# Side-chain replacements in a minibinder against a bacterial PF07102 family protein

Target, a bacterial PF07102 family protein: MTNLRKEAKGRDCMVRVVGVCNGNPETVVLAHYRIGGLNGMGMKPDDIFGAWACERCHSAVDGRLKTEYTRDELRLAHCEGMIRTQQQLVNEGKIKW

Starting minibinder, 69 residues: QSEEEKQLKAAIEFLDEFEAIGAEGPLSLKIAKKMLNAVNKYIDKVSRSFKDAFKEFGKILQKAIKAKQ

A model of the two together, with the target as the first chain:
């Protein structure tokens, strides 16, 4: 029974937006990738659709930090970060799909 | 339209489809199969860097599908 939100603390940032990322593991949280209808209905996405993201990358992909990147570029970075996060957790045996 | 532009468009189309599948409901065997189908649909249309990520996600989804059968 892995608590994925607690697992993010101290981890490497997996979103890694160039020129934005500070990589500070102390600020890394589980940044949920937006999944349309669930988010649009006030529901939270499943934690398995989260990415380890430092504070700056998290703010960028959520639209709170203005960057040089388009919305689609940030969507893609967030998705790649989610996949990297899932891969690491599976490799460590901390989640099963 | 350059090859790079085509590959980016394909990646964005995947994201749109993936998000729509996720909006159908909580993670289930049906949802995981749809996500795997989307990965396979786009894997040869995206850049090499995205292709590597898609391959790993596909392996994770395949394991999840087998575990739930």
């Amino acid at each position: 029974m892995t608590n994925l939100r607690k697992e993010a603390k101290g981890r490497d940032c997996m979103v890694r937006v160039v020129g934005v990322c500070n990589g500070n593991p102390e600020t890394v949280v589980l940044a949920h990738y937006r999944i349309g209808g669930l988010n649009g209905m006030g529901m939270k996405p499943d934690d398995i659709f989260g990415a380890w993201a430092c504070e700056r990358c998290h703010s960028a992909v959520d639209g709170r930090l203005k960057t040089e990147y388009t919305r689609d570029e940030l969507r893609l970075a967030h998705c790649e970060g989610m996949i990297r996060t899932q891969q690491q957790l599976v490799n460590e045996g901390k989640i099963k799909w | 339209q350059s090859e790079e532009e085509k590959q980016l468009k394909a990646a964005i189309e995947f994201l749109d489809e993936f998000e729509a599948i996720g909006a159908e409901g909580p993670l289930s065997l049906k949802i995981a199969k749809k996500m795997l189908n989307a990965v396979n649909k786009y894997i040869d249309k995206v850049s090499r860097s995205f292709k590597d990520a898609f391959k790993e996600f596909g392996k994770i989804l395949q394991k999840a599908i087998k575990a739930k059968q």

The site combined a helical stretch of the target, from Asp72 to Val90, with loop residues including Tyr33, Phe49 and the terminal Trp97. Binder helix 1 laid Leu15 against target Arg75, Leu76 and Cys79, and Phe18 against target Tyr33, Phe49 and Met82, while its Asp16 and Glu19 formed salt bridges with target Arg75. Helix 2 contributed Met35, beside target Phe49, and helix 3 ran along the target from Leu76 past Ile83 to Trp97.

All structures and binding outcomes described here came from computational prediction, and none was measured. Each candidate was made from, and compared with, the best design up to that point, called the reference.

## Helices 1 and 3 along the target helix

The first candidate combined Gly25Met, in a binder loop, with Phe50Ile in helix 3, and was expected to be a much weaker binder. Gly25 had only grazed target Leu38, whereas Phe50 had rested on target Leu76 and Glu80. No reliable pose emerged. Isoleucine may have covered that surface less well than the ring, or the loop may have needed glycine's flexibility.

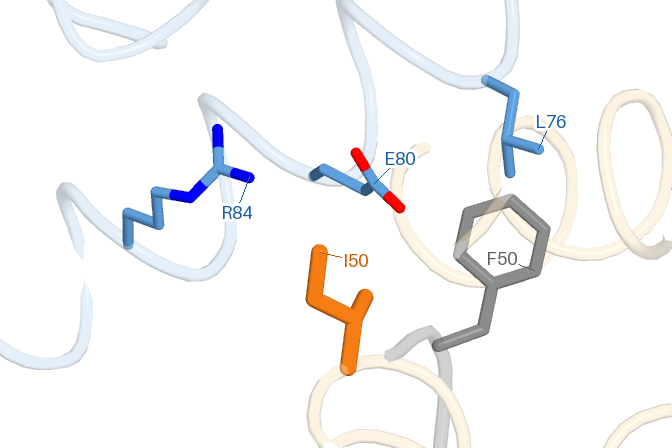
Phe50Ile, laid onto the earlier pose, with the old side chain in gray, the new one in orange and target Leu76, Glu80 and Arg84 in blue. Each close-up shows one of several predicted models, with close polar atoms joined by dashes; only those that persist from model to model count as bonds in the text.

Leu8Val with Ala64Ile gave a weaker predicted binder. Leu8, in helix 1, had just reached target Leu76, and Ala64, in helix 3, had sat against target Trp97. The candidate could not be placed with confidence. Both new residues branch at the beta carbon, which helices tend to disfavor, so either could have been responsible.

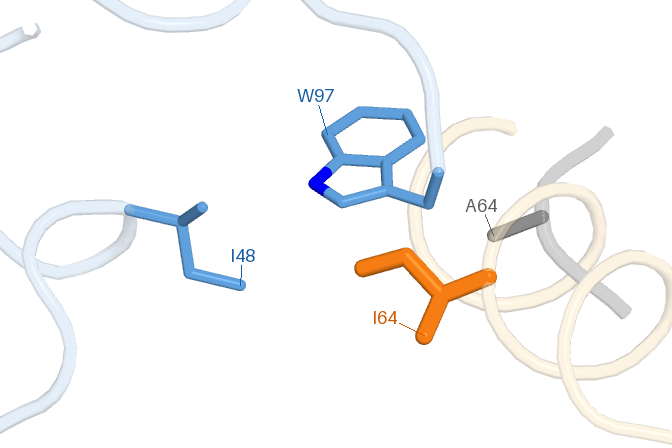
Ala64Ile beside target Ile48 and Trp97.

On its own, Ile12His was expected to weaken binding. Ile12 had leaned from helix 1 onto target Asp72, and with histidine the binding mode became uncertain. A polar ring apparently offered no useful substitute for that packing, despite the nearby carboxylate.

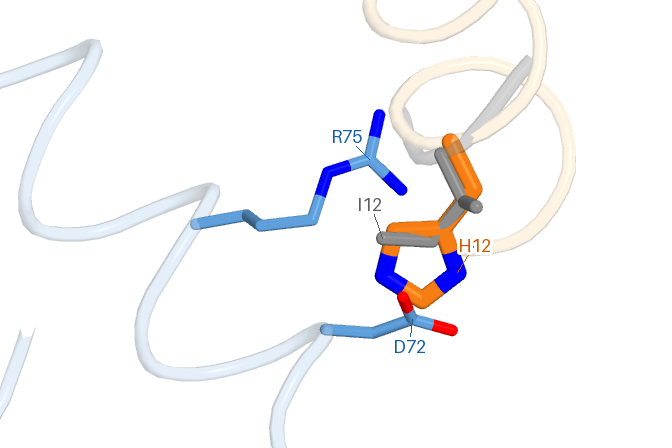
Ile12His with target Asp72 and Arg75.

The helix 1 pair Ala11Ile and Glu19Asp also made for a weaker expected binder. Ala11 had touched target Leu76, while Glu19 had lain against target Tyr33, hydrogen-bonded to it and paired with target Arg75. Aspartate keeps the charge but is a methylene shorter, so it may have fallen short of these partners. Without a dependable structure, crowding by isoleucine remained equally possible.

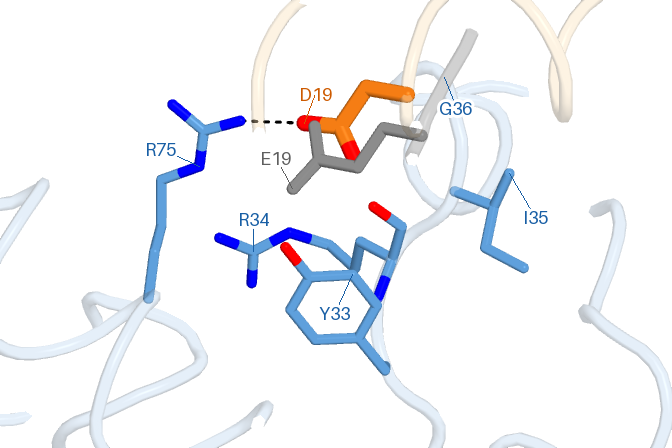
Glu19Asp with target Arg75 and the target loop from Tyr33 to Gly36.

A candidate carrying Leu15Ser and Glu56Thr was predicted to bind more weakly. Leu15 had covered target Arg75, Leu76 and Cys79, and Glu56, in helix 3, had met target Gln87. The new complex was poorly defined. A small polar serine on a largely nonpolar patch was a plausible cause, though the threonine was not tested separately.

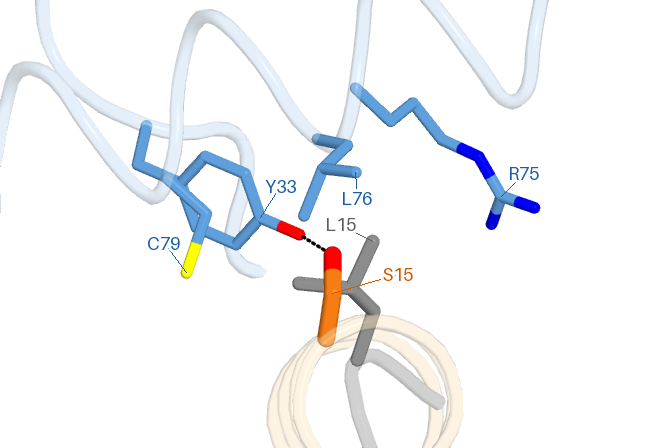
Leu15Ser among target Tyr33, Arg75, Leu76 and Cys79.

## Around target Gln87 and Trp97

With Glu56Asn and Ile60Asn, a turn apart in helix 3, the design was expected to be a stronger binder. Asn56 kept the contact with target Gln87. Ile60 had touched target Gln86, Val90 and Trp97; Asn60 retained only the tryptophan, and binder Phe57 now reached target Gln86. Neutral amides may have suited this glutamine-bearing surface, although the contacts did not clearly explain the gain. Both replacements passed into the new reference.

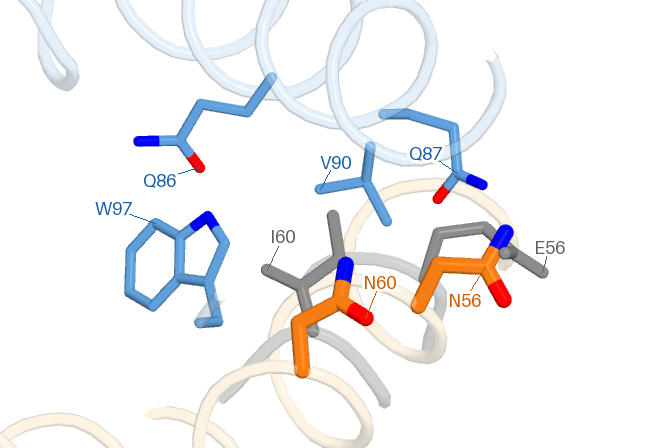
Ile60Asn and Glu56Asn facing target Gln86, Gln87, Val90 and Trp97.

Asp16Gln plus Leu27Lys produced a far weaker predicted binder, with no trustworthy pose. Glutamine removed the charge that had paired Asp16 with target Arg75. Loop residue Leu27 had only brushed target Asp46, Ile48 and Trp97. Loss of the salt bridge was a reasonable explanation, and any attraction between the lysine and target Asp46 evidently did not rescue the pair.

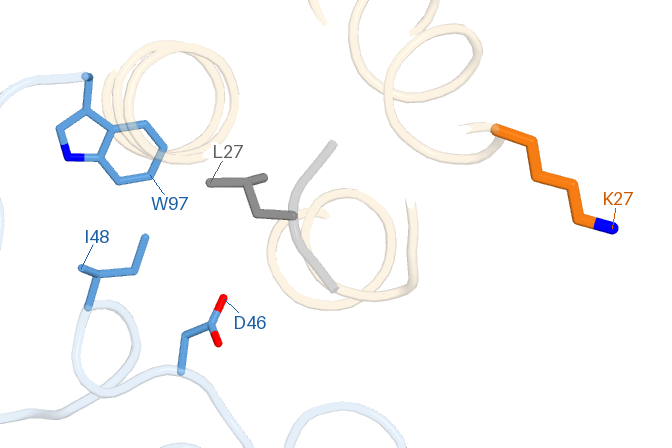
Leu27Lys, superposed on the earlier pose, near target Asp46, Ile48 and Trp97.

Next came Asp16Glu and Asn60Ile, together expected to make a much weaker binder. Asp16 had paired with target Arg75 and Asn60 had touched target Trp97, but their successors could not be reliably located. Since the starting design had accommodated Ile60, suspicion fell more on the longer acid, which may have spoiled the salt-bridge geometry.

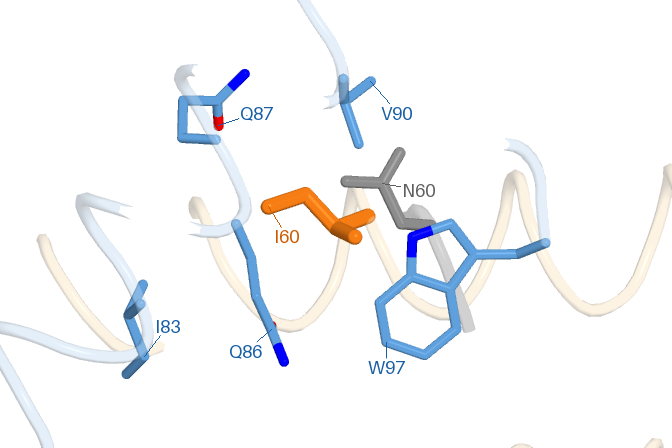
Asn60Ile with target Ile83, Gln86, Gln87, Val90 and Trp97.

Ala53Tyr with Asn60Leu left the expected binding about unchanged. Tyr53, in helix 3, kept alanine's contact with target Ile83 and added packing and a hydrogen bond to target Arg84. Leu60 extended from target Trp97 to Gln86 and Val90, and binder Leu27 settled against that same tryptophan. The added contacts brought no net benefit, perhaps because the replacements offset each other, and neither was kept.

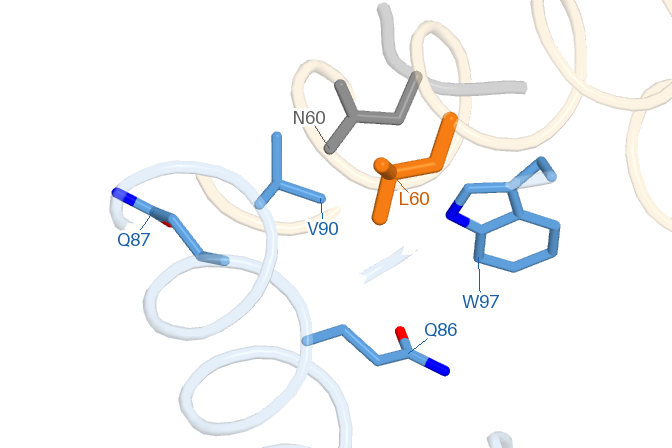
Asn60Leu beside target Gln86, Gln87, Val90 and Trp97.

## The nonpolar faces of helices 1 and 3

The candidate with Ile12Trp and Phe18Leu was expected to be a far weaker binder. Ile12 had contacted target Asp72, and Phe18 had nestled among target Tyr33, Ile35, Phe49 and Met82. No convincing complex was obtained. Leucine may have underfilled this partly aromatic pocket, though a bulky tryptophan at position 12 could also have interfered.

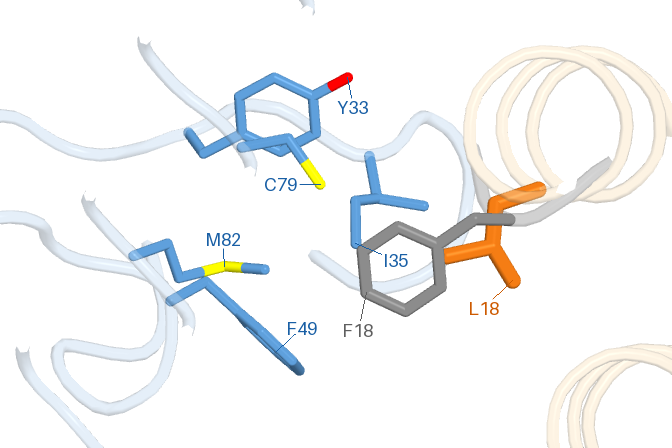
Phe18Leu among target Tyr33, Ile35, Phe49, Cys79 and Met82.

Pairing Phe18Leu with Leu15Ile likewise gave a much weaker predicted binder, again of uncertain placement. These replacements altered adjacent patches, around target Cys79 for position 15 and target Phe49 for position 18. The repeated large loss with Leu18 suggested that the ring mattered, but that replacement never appeared alone.

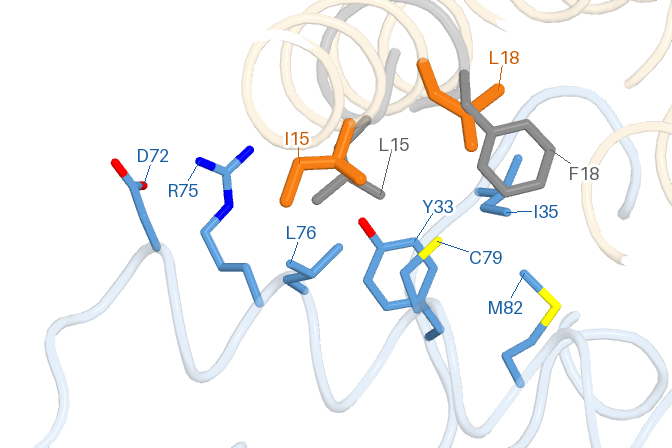
Leu15Ile and Phe18Leu with target Tyr33, Ile35, Arg75, Leu76, Cys79 and Met82.

Leu61Gly and Lys63Ser, both in helix 3, were expected to yield a weaker binder. Gly61 lost leucine's contact with target Trp97, while position 63 had no stable target partner before or after. The binder shifted: its Ala53 and Phe57 left target Ile83, its Asn56 left target Gln87, and its Val39 moved onto target Ile83. Glycine may have loosened the helix as well as removing nonpolar surface.

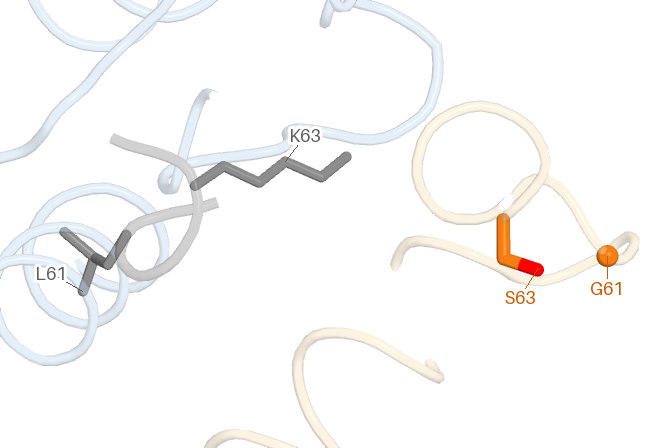
Leu61Gly and Lys63Ser, with the old binder laid onto the new pose.

For Ile12Met with Asn56Tyr, the expectation was a weaker binder. Met12 still touched target Asp72, and Tyr56 still touched target Gln87. With the same partners retained, the contacts did not account for the loss.

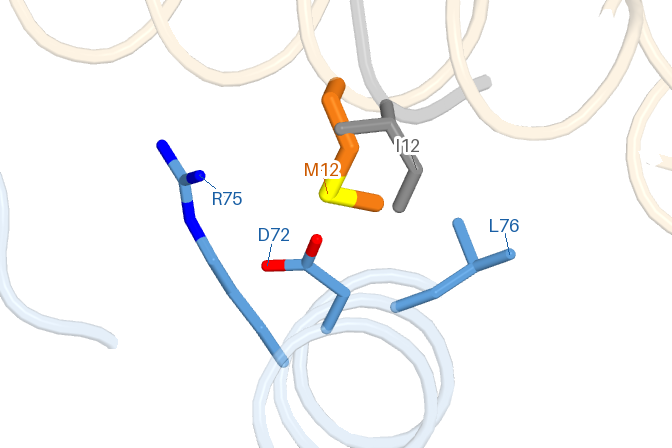
Ile12Met near target Asp72, Arg75 and Leu76.

Combining Asp16Glu with Phe57Leu made the predicted binding much weaker. Phe57 had spanned target Ile83, Gln86 and Trp97, a surface that leucine might cover poorly, though no reliable pose was available to check. Glu16 had now accompanied another large loss, consistent with target Arg75 preferring the shorter acid at this position, without proving it.

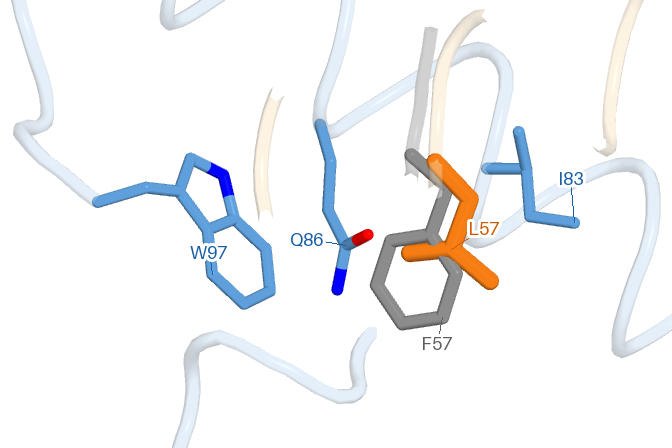
Phe57Leu with target Ile83, Gln86 and Trp97.

## The edges of the site, at target Asp72 and Trp97

Leu8Phe together with Leu15Val was expected to give a stronger binder. Where Leu8 had scarcely reached target Leu76, Phe8 lay across target Asp72, Glu73 and Leu76. Val15 held target Arg75 and Cys79 but gave up Leu76. Elsewhere, binder Leu27 gained packing against target Trp97, and binder Ala53 eased away from target Ile83. The ring plausibly extended the interface while covering for the smaller valine. This candidate became the reference.

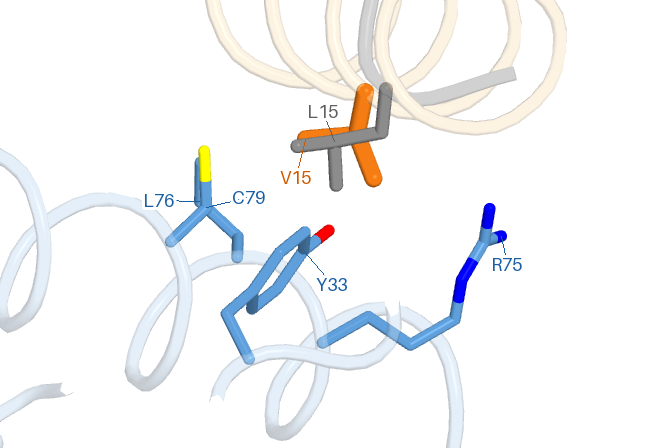
Leu15Val with target Tyr33, Arg75, Leu76 and Cys79.

The single replacement Leu61Val resulted in a far weaker expected binder. Leu61 had rested against target Trp97, and the valine candidate had no well-defined binding mode. Shorter reach alone could not explain the size of the loss, since glycine had cost less in an earlier background. Beta branching may also have disturbed helix 3.

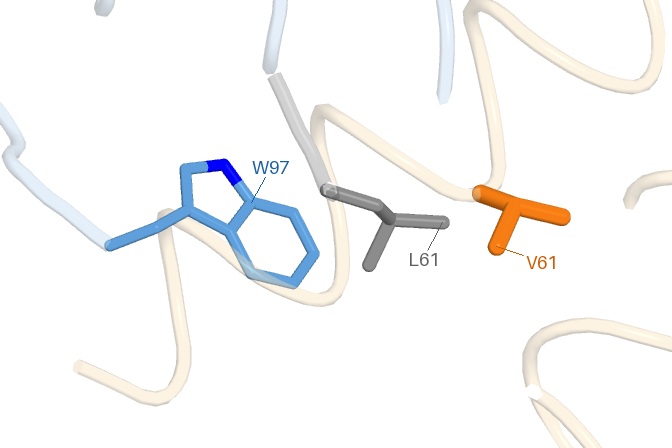
Leu61Val, overlaid on the earlier pose, beside target Trp97.

Phe8Asn, also made alone, was predicted to be a much weaker binder. Asn8 made no lasting contact with the target, abandoning the ring's patch on Asp72, Glu73 and Leu76. This isolated position 8 and suggested that, at least alongside Val15, broad nonpolar packing served better than an amide, even next to acidic residues.

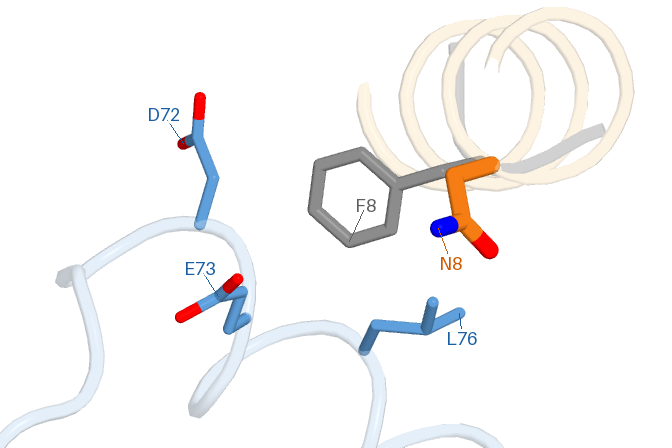
Phe8Asn with target Asp72, Glu73 and Leu76.

## Helix 3 from target Glu80 to Trp97

With Ala53Leu alone, the design was expected to be a much stronger binder. Ala53 had been only marginally in touch with target Ile83, whereas Leu53 fitted against target Glu80, Ile83 and Arg84. Leucine probably filled the space between that isoleucine and the aliphatic stems of its charged neighbors. The surrounding contacts adjusted: binder Phe57 gained target Phe49 and Met82, binder Phe50 lost target Ile83, and binder Phe57 and Leu61 both left target Trp97. Leu53 was carried into the reference.

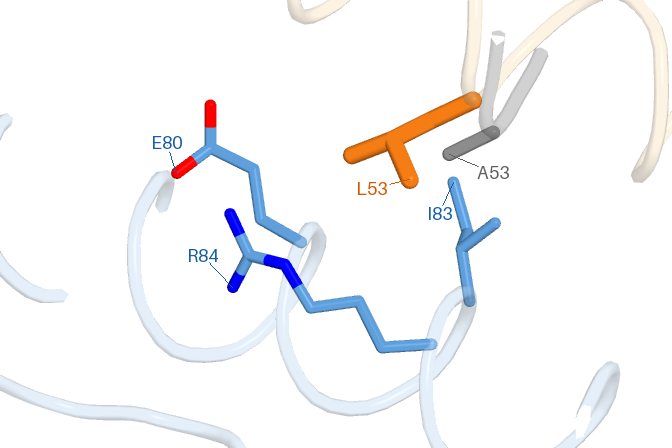
Ala53Leu with target Glu80, Ile83 and Arg84.

Asn56Asp with Lys63Met was expected to bind about as well as the reference. Asp56 stayed against target Gln87, and Met63 leaned on target Trp97, where lysine had only skimmed target Val90 and Trp97. Binder Asn60 gained a hydrogen bond to target Gln86 but lost its packing with target Val90. These exchanges seemed to balance, and the replacements were not retained.

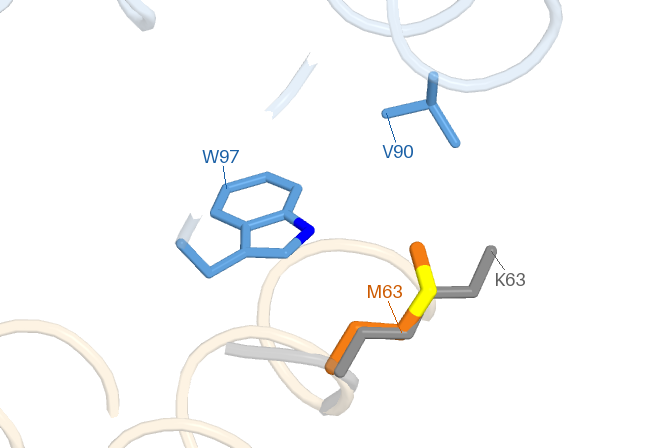
Lys63Met near target Val90 and Trp97.

## The interface as a whole

The best design was the Ala53Leu candidate, which also carried Leu8Phe, Leu15Val, Glu56Asn and Ile60Asn. It had a confidently modelled interface and was expected to be a much stronger binder than the start.

Its sequence: QSEEEKQFKAAIEFVDEFEAIGAEGPLSLKIAKKMLNAVNKYIDKVSRSFKDLFKNFGKNLQKAIKAKQ

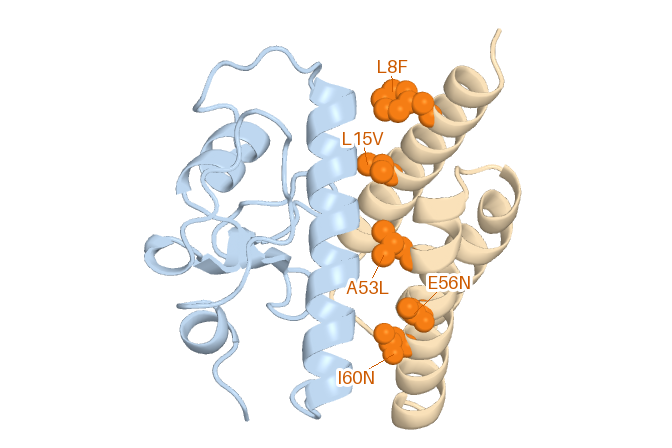
The whole final complex, with the target in pale blue, the binder in pale orange and the side chains that differ from the start as orange spheres.

The predictions favored nonpolar side chains large enough to reach the target helix. The clearest cases were phenylalanine at binder position 8, over target Asp72, Glu73 and Leu76, and leucine at 53, against target Glu80, Ile83 and Arg84. Paired replacements argued less directly for keeping the binder's aromatic Phe18 and Phe57 near target Phe49 and Met82, its Phe50 on target Leu76 and Glu80, and its Asp16 and Glu19 at their original lengths around target Arg75.

Binder position 15 accepted leucine, or valine alongside Phe8. Asparagines at 56 and 60 were favored together near target Gln87 and Trp97, although some alternatives fared similarly. Isoleucine was never bettered at 12, nor leucine at 61, even though Leu61 no longer packed against the target in the best design. The predictions argued against polar residues at 8, 12 or 15, smaller residues at 61, and aliphatic substitutes for the interface phenylalanines.